The target is a bacterial protein containing a DUF4298 domain. Its binding site spans helices and a short loop, mixing hydrophobic side chains with charged ones, mostly acidic.

Target sequence: MKVLDKLKLLKEAYSDEVELDRVLGKLLDIVLSQYRLRLERYNEELQKFEARYGMKSDEFYRRFEAGELGDAMDFFEWAGLYELRLDILEKIHRLESAS

Starting minibinder, 81 residues: SGNLDEKAFVKNIKEIFALGYFSKYPKKEIAKILSELNGLLDAVYKAYGPDALKKKENEDVAKAFAIGLAVQRKMIRLLKQ

Computed backbone of the complex, before any changes:
Amino acid sequence: MKVLDKLKLLKEAYSDEVELDRVLGKLLDIVLSQYRLRLERYNEELQKFEARYGMKSDEFYRRFEAGELGDAMDFFEWAGLYELRLDILEKIHRLESAS
Amino acid sequence: SGNLDEKAFVKNIKEIFALGYFSKYPKKEIAKILSELNGLLDAVYKAYGPDALKKKENEDVAKAFAIGLAVQRKMIRLLKQ
């Protein structure tokens, strides 16, 4: 059963839009909570790199992408984590803006 | 259309970025490594679709994919110099 079929069945199963809206809102709250937990883990990992190299991640990322820093192994992990944090922040923002 | 070996993917990405210091490699070697990296990233994309980086069930895969993209961008820049 595909996602759209499941959504159609859920819409048919509920007697009014208010009840369905409440249930969907609770599902989105669960998703948002999980995103915030992931954000917290990414922040913890980024802070370890910041402490190790004495540089804020925003500055690191700008300089790394500009080619101003070397290409040591740590820098690729740091940049990847920074991008994951940016992506999860965007997802959180979209969910909070919809409410 | 096949299943992704997630442990092998994570291991292979780690082996690539552990090389490091790609700016010291001849362009021929950078291009070879980039071709292998593209194959690995494409396999994840095919397995999980456009939300591959966002796959929650295996955060190790998501992390490795993000790292792989960072390496890919660097190698592309080195080949353009």
């Amino acid at each position: 059963m595909k996602v759209l079929d499941k959504l159609k069945l859920l819409k048919e199963a509920y007697s009014d839009e208010v009840e369905l809206d409440r249930v969907l809102g609770k599902l989105l709250d669960i998703v948002l909570s999980q995103y915030r937990l992931r954000l917290e883990r990414y922040n913890e990992e980024l802070q370890k790199f910041e402490a190790r190299y004495g540089m804020k991640s925003d500055e690191f990322y700008r300089r790394f992408e500009a080619g101003e820093l070397g290409d040591a192994m740590d820098f690729f992990e740091w940049a990847g984590l920074y991008e994951l944090r940016l992506d999860i922040l965007e997802k959180i923002h979209r969910l909070e803006s919809a409410s | 259309s096949g299943n992704l070996d997630e442990k092998a993917f994570v291991k292979n990405i780690k082996e690539i970025f552990a090389l490091g210091y790609f700016s010291k490699y001849p362009k021929k070697e950078i291009a070879k490594i980039l071709s292998e990296l593209n194959g690995l990233l494409d396999a994840v994309y095919k397995a999980y679709g456009p939300d591959a980086l966002k796959k929650k069930e295996n955060e190790d895969v998501a992390k490795a994919f993000a790292i792989g993209l960072a390496v890919q961008r660097k190698m592309i820049r080195l080949l353009k110099q």

However plausible, the structures and binding effects here are predictions, not measurements. Each round is compared with the baseline, the best design so far. Residues belong to the binder unless marked as the target's.

## Round 1

Q: Is Y21Q a neutral change as far as binding goes?

A: No, it is predicted to be very detrimental. In its loop, Y21 rests against target A72 and makes backbone hydrogen bonds with target D71. The variant cannot be placed reliably, so perhaps the ring helps position that backbone.

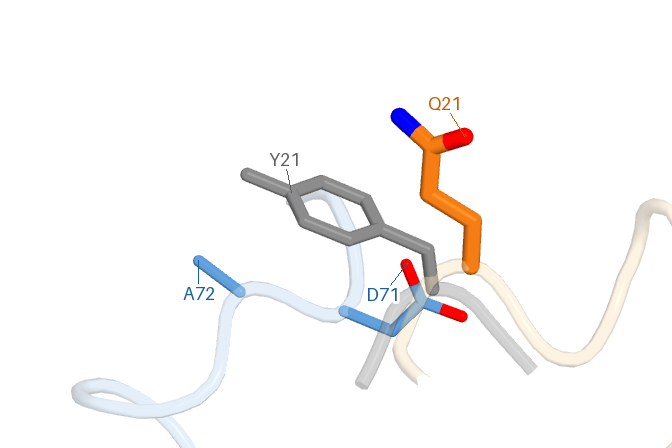
Y21Q beside target D71 and A72, with the old side chain gray, the new one orange and target residues blue. In every panel, a dashed line is a polar contact in that particular model; the text follows the consensus of the predictions, so the two can differ.

## Round 2

Q: What do K63G and K74R do to affinity?

A: They sharply reduce predicted affinity. In helix 3, K63 forms salt bridges with target E45 and E77, while K74 lies against target D71 and F76. No dependable complex emerges. Glycine removes a charge and may loosen the helix, but neither change is tested alone.

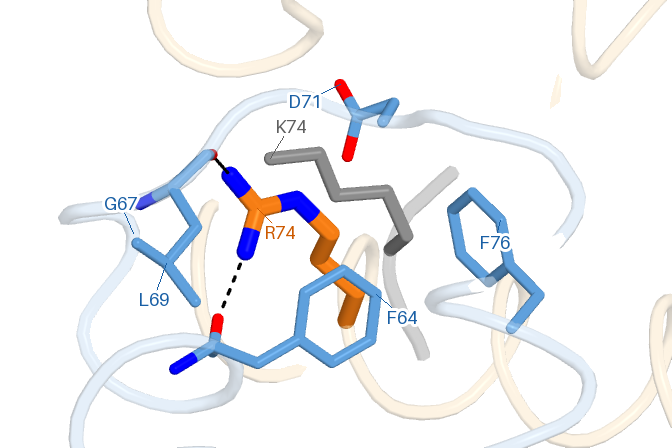
K74R with target F64, L69, D71 and F76.

## Round 3

Q: Does the F17L variant bind more tightly than the baseline?

A: Yes, in the model, and it becomes the baseline. In helix 1, F17 contacts only target M73, whereas leucine also reaches target F76 and E77. Its branched shape may fit better, even though Y21 loses its hydrogen bonds to target D71.

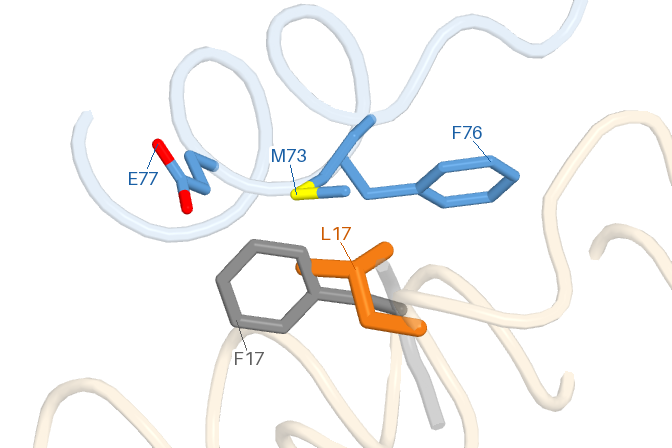
F17L with target M73, F76 and E77.

## Round 4

Q: Are K56L and I67Q neutral together?

A: No, predicted binding suffers greatly. Loop residue K56 only grazes target R38, but I67 in helix 3 sits against target F76 and E77. The variant finds no convincing placement, possibly because a polar amide suits that contact poorly.

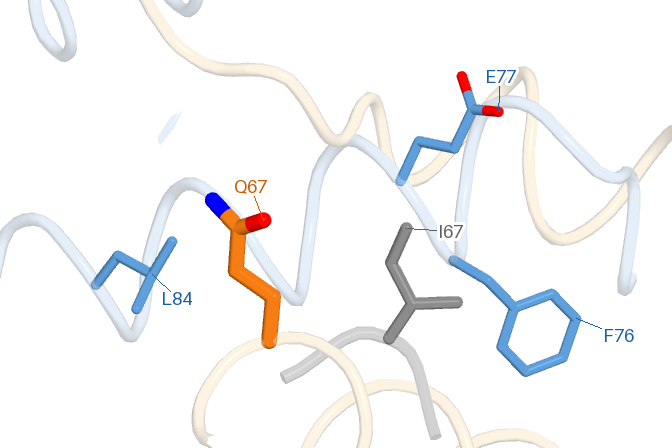
I67Q overlaid on the earlier pose, with target F76, E77 and L84.

## Round 5

Q: What does Y21N do to affinity?

A: It leaves predicted affinity about the same, and tyrosine stays. In this baseline Y21 merely brushes target D71 and A72, and asparagine still brushes target D71. Unlike in round 1, there seems little to lose.

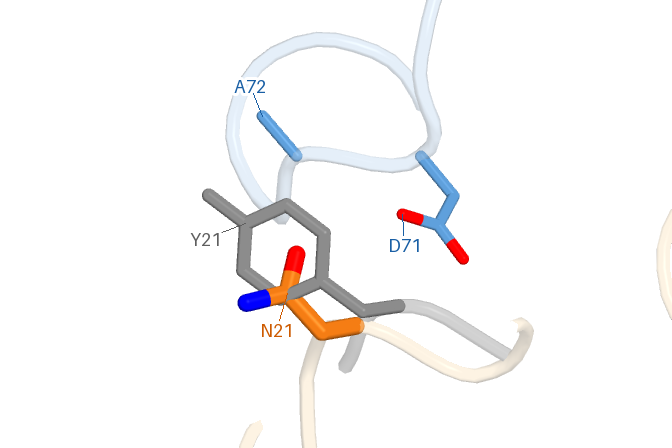
Y21N near target D71 and A72.

## Round 6

Q: Does the variant with F22I and R77K bind more tightly?

A: No, its computed binding is weaker. Loop position 22 keeps its backbone hydrogen bond to target D71 but loses contact with target F76. Position 77 in helix 3 still bonds to the backbone of target E65 but loses their salt bridge. Either loss could matter.

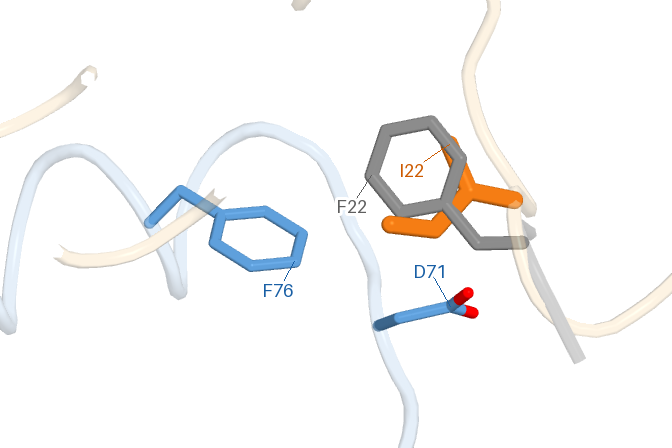
F22I with target D71 and F76.

## Round 7

Q: Is combining G20A with V71M neutral for binding?

A: No, it is predicted to be beneficial, and both changes carry forward. Alanine gives loop position 20 a methyl group that meets target M73. In helix 3, methionine contacts target F76, as valine does. Y21 also regains its hold on target D71 and A72. The hydrophobic fit may be snugger, though neither change can take sole credit.

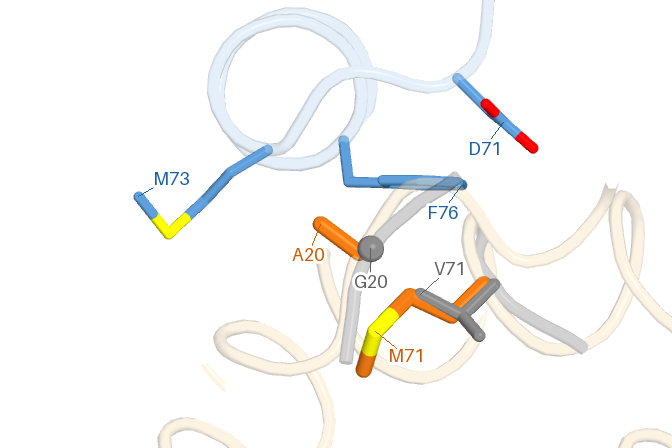
G20A and V71M with target D71, M73 and F76.

## Round 8

Q: How do K55E and I67Q affect affinity?

A: Modelled affinity falls steeply. Loop residue K55 has no lasting target contact, while I67 meets target F76 and E77. Both variants carrying I67Q lack a reliable placement, which casts suspicion on glutamine without isolating it.

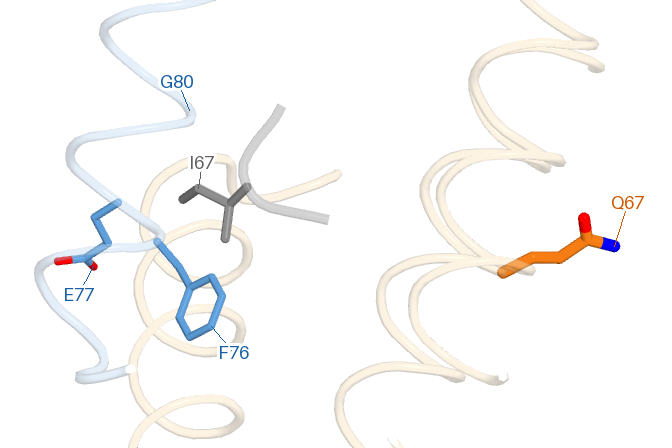
I67Q overlaid on the earlier pose, with target F76, E77 and G80.

## Round 9

Q: Do F22H and I67Y make binding tighter?

A: No, it is predicted to be far weaker. Histidine loses the backbone hydrogen bond to target D71, and tyrosine lies against target E77 and G80. Neither retains contact with target F76, suggesting that this ring is better served by the original nonpolar pair.

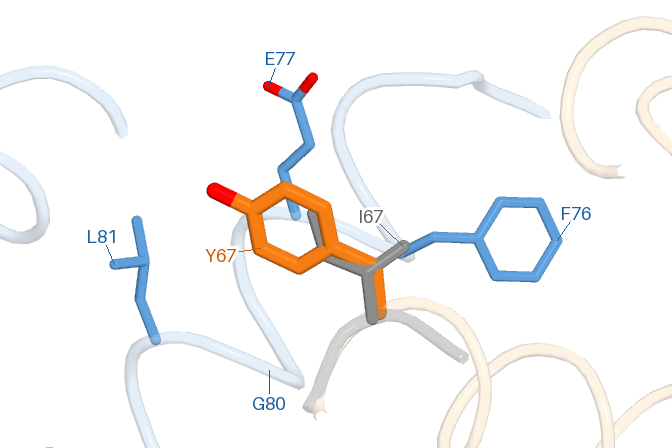
I67Y with target F76, E77, G80 and L81.

## Round 10

Q: Are Y21K and L78N a neutral pair?

A: No, they are predicted to be detrimental. N78 in helix 3 turns a glancing contact with target D71 into a hydrogen bond, but K21 lets go of target D71 and A72. The binder shifts, and L17 loses target M73, F76 and E77. Contacts gained elsewhere apparently fail to compensate.

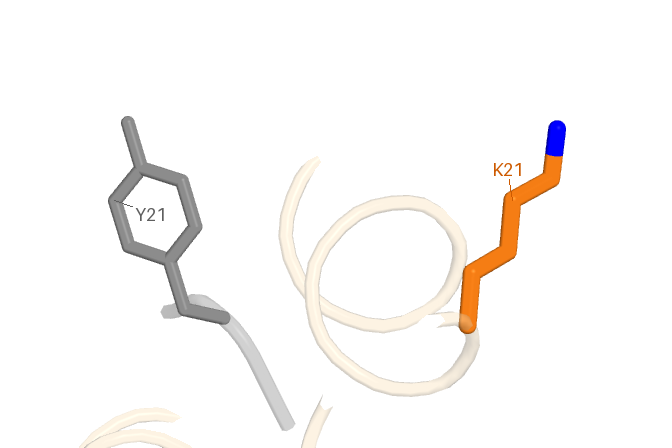
Y21K, with the old binder overlaid on the new pose.

## Round 11

Q: What do M71R and R73K do to affinity?

A: They greatly reduce it in the model, leaving no trustworthy complex. Arginine at 71 would put a charge beside target F76, while the shorter lysine at 73, also in helix 3, might not bridge target E65 and E83 as R73 does. Either could be responsible.

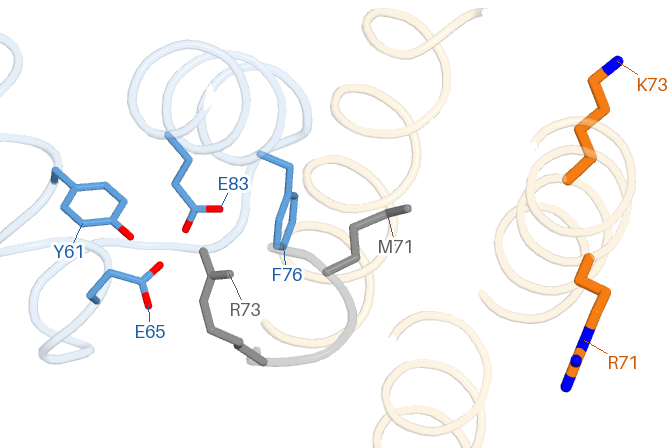
M71R and R73K overlaid on the earlier pose, with target Y61, E65, F76 and E83.

## Round 12

Q: Does the variant with K54R and E57L bind more tightly?

A: No, predicted binding is essentially unchanged, so the baseline stands. Salt bridges from K54 to target E90 and from E59 to target R38 disappear. Meanwhile L57 gains a backbone hydrogen bond to target R38, and its loop neighbours bond to target K91 and Q34. The trade appears even.

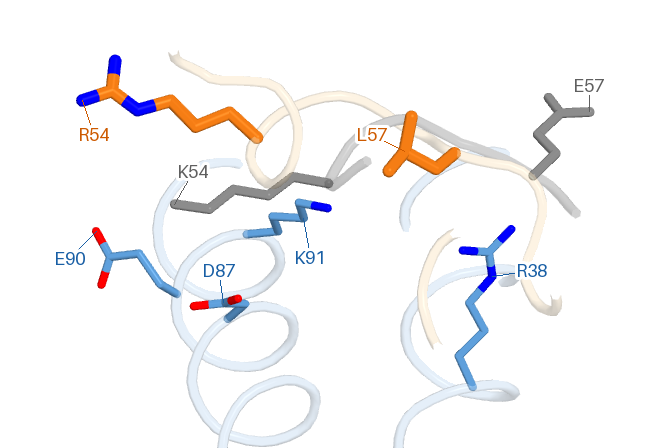
K54R and E57L with target R38, D87, E90 and K91.

## Round 13

Q: Is pairing E57F with K63R neutral?

A: No, it is computed to be very harmful. E57 only skims target R38, while K63 pairs with target E45 and leans on target L84. The variant's placement is uncertain, so contacts cannot explain the drop.

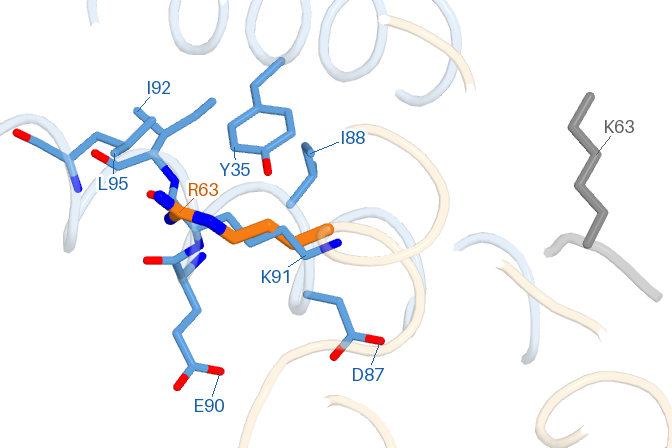
K63R overlaid on the earlier pose, with target Y35, D87, E90 and K91.

## Round 14

Q: What does K63R alone do to affinity?

A: It leaves predicted affinity about level, and the baseline stays. Arginine preserves the positive charge, the bridge to target E45 and the contact with target L84. This implicates E57F, alone or in combination, in round 13.

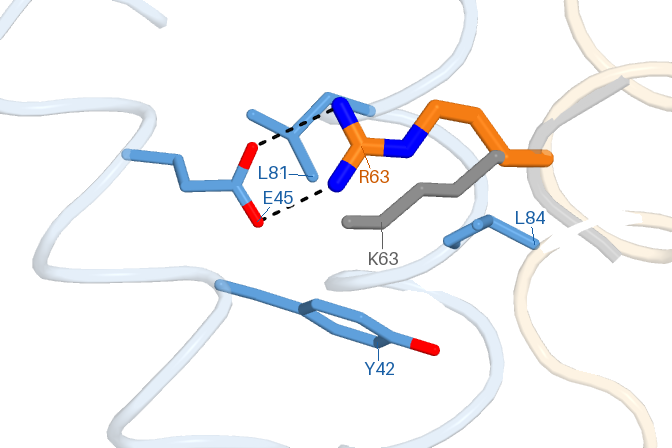
K63R with target Y42, E45, L81 and L84.

## Round 15

Q: Do Y21Q and A70I tighten binding?

A: No, modelled binding is much weaker. In helix 3, A70 hardly reaches the target, whereas isoleucine meets target F64, F76, A79 and E83. Q21, however, loses target D71 and A72. That loss fits round 1, though crowding by isoleucine may contribute.

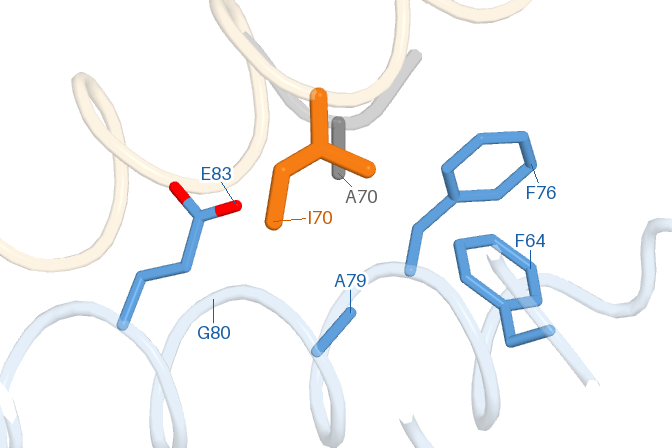
A70I with target F64, F76, A79 and E83.

## Round 16

Q: Are Y21E and F22K neutral for binding?

A: No, they are predicted to be highly detrimental. With charges replacing both rings, the binder shifts, and the loop loses its backbone hydrogen bonds to target D71 and its contact with target F76. Charged groups probably make poor substitutes for aromatic packing here.

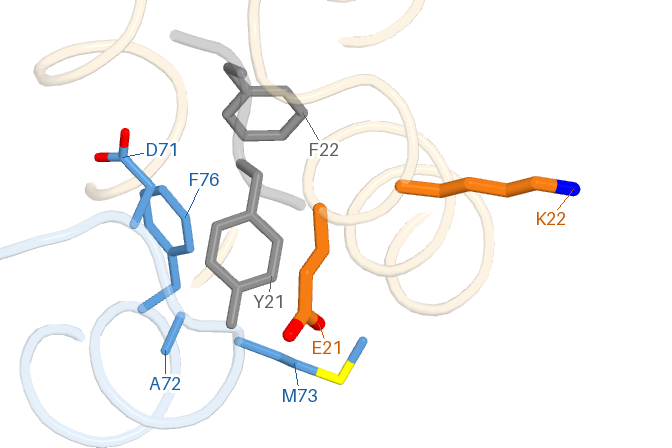
Y21E and F22K with target D71, A72, M73 and F76.

## Round 17

Q: What do K56I and K63R do to affinity?

A: They raise predicted affinity, and both are kept. R63 retains target E45 and L84, I56 has no stable target contact, and nearby L53 gains one with target L84. Since K63R alone is neutral, K56I seems to make the difference, perhaps by reshaping its loop, though it may need R63.

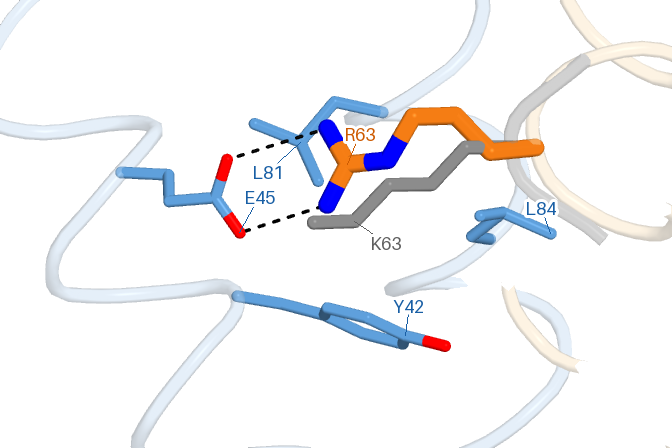
K63R beside target Y42, E45, L81 and L84.

## What the target wants

The best design carries F17L, G20A, K56I, K63R and V71M. It is predicted to bind far better than the start, with a confidently modelled interface.

Its sequence: SGNLDEKAFVKNIKEILALAYFSKYPKKEIAKILSELNGLLDAVYKAYGPDALKKIENEDVARAFAIGLAMQRKMIRLLKQ

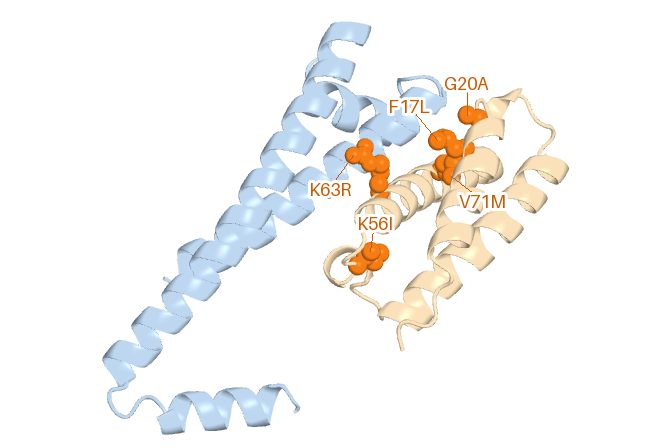
The final complex, with the target pale blue, the binder pale orange and side chains that differ from the start as orange spheres.

The predictions favor nonpolar side chains around target M73 and F76, supplied by L17, A20, F22, I67 and M71. They also favor an aromatic pair at 21 and 22, with the backbone of residues 21 to 23 bonding to target D71. L53 and A66 cover target L84.

Around these patches, the favored design matches charges: lysine or arginine at 63 for target E45, R73 for target E65 and E83, K54 for target D87 and E90, and E59 for target R38 and R41.

The predictions disfavor glutamine at 21. On the less certain evidence of paired changes, they also disfavor charges at 21, 22 or 71, glutamine or tyrosine at 67, glycine at 63 and phenylalanine at 57.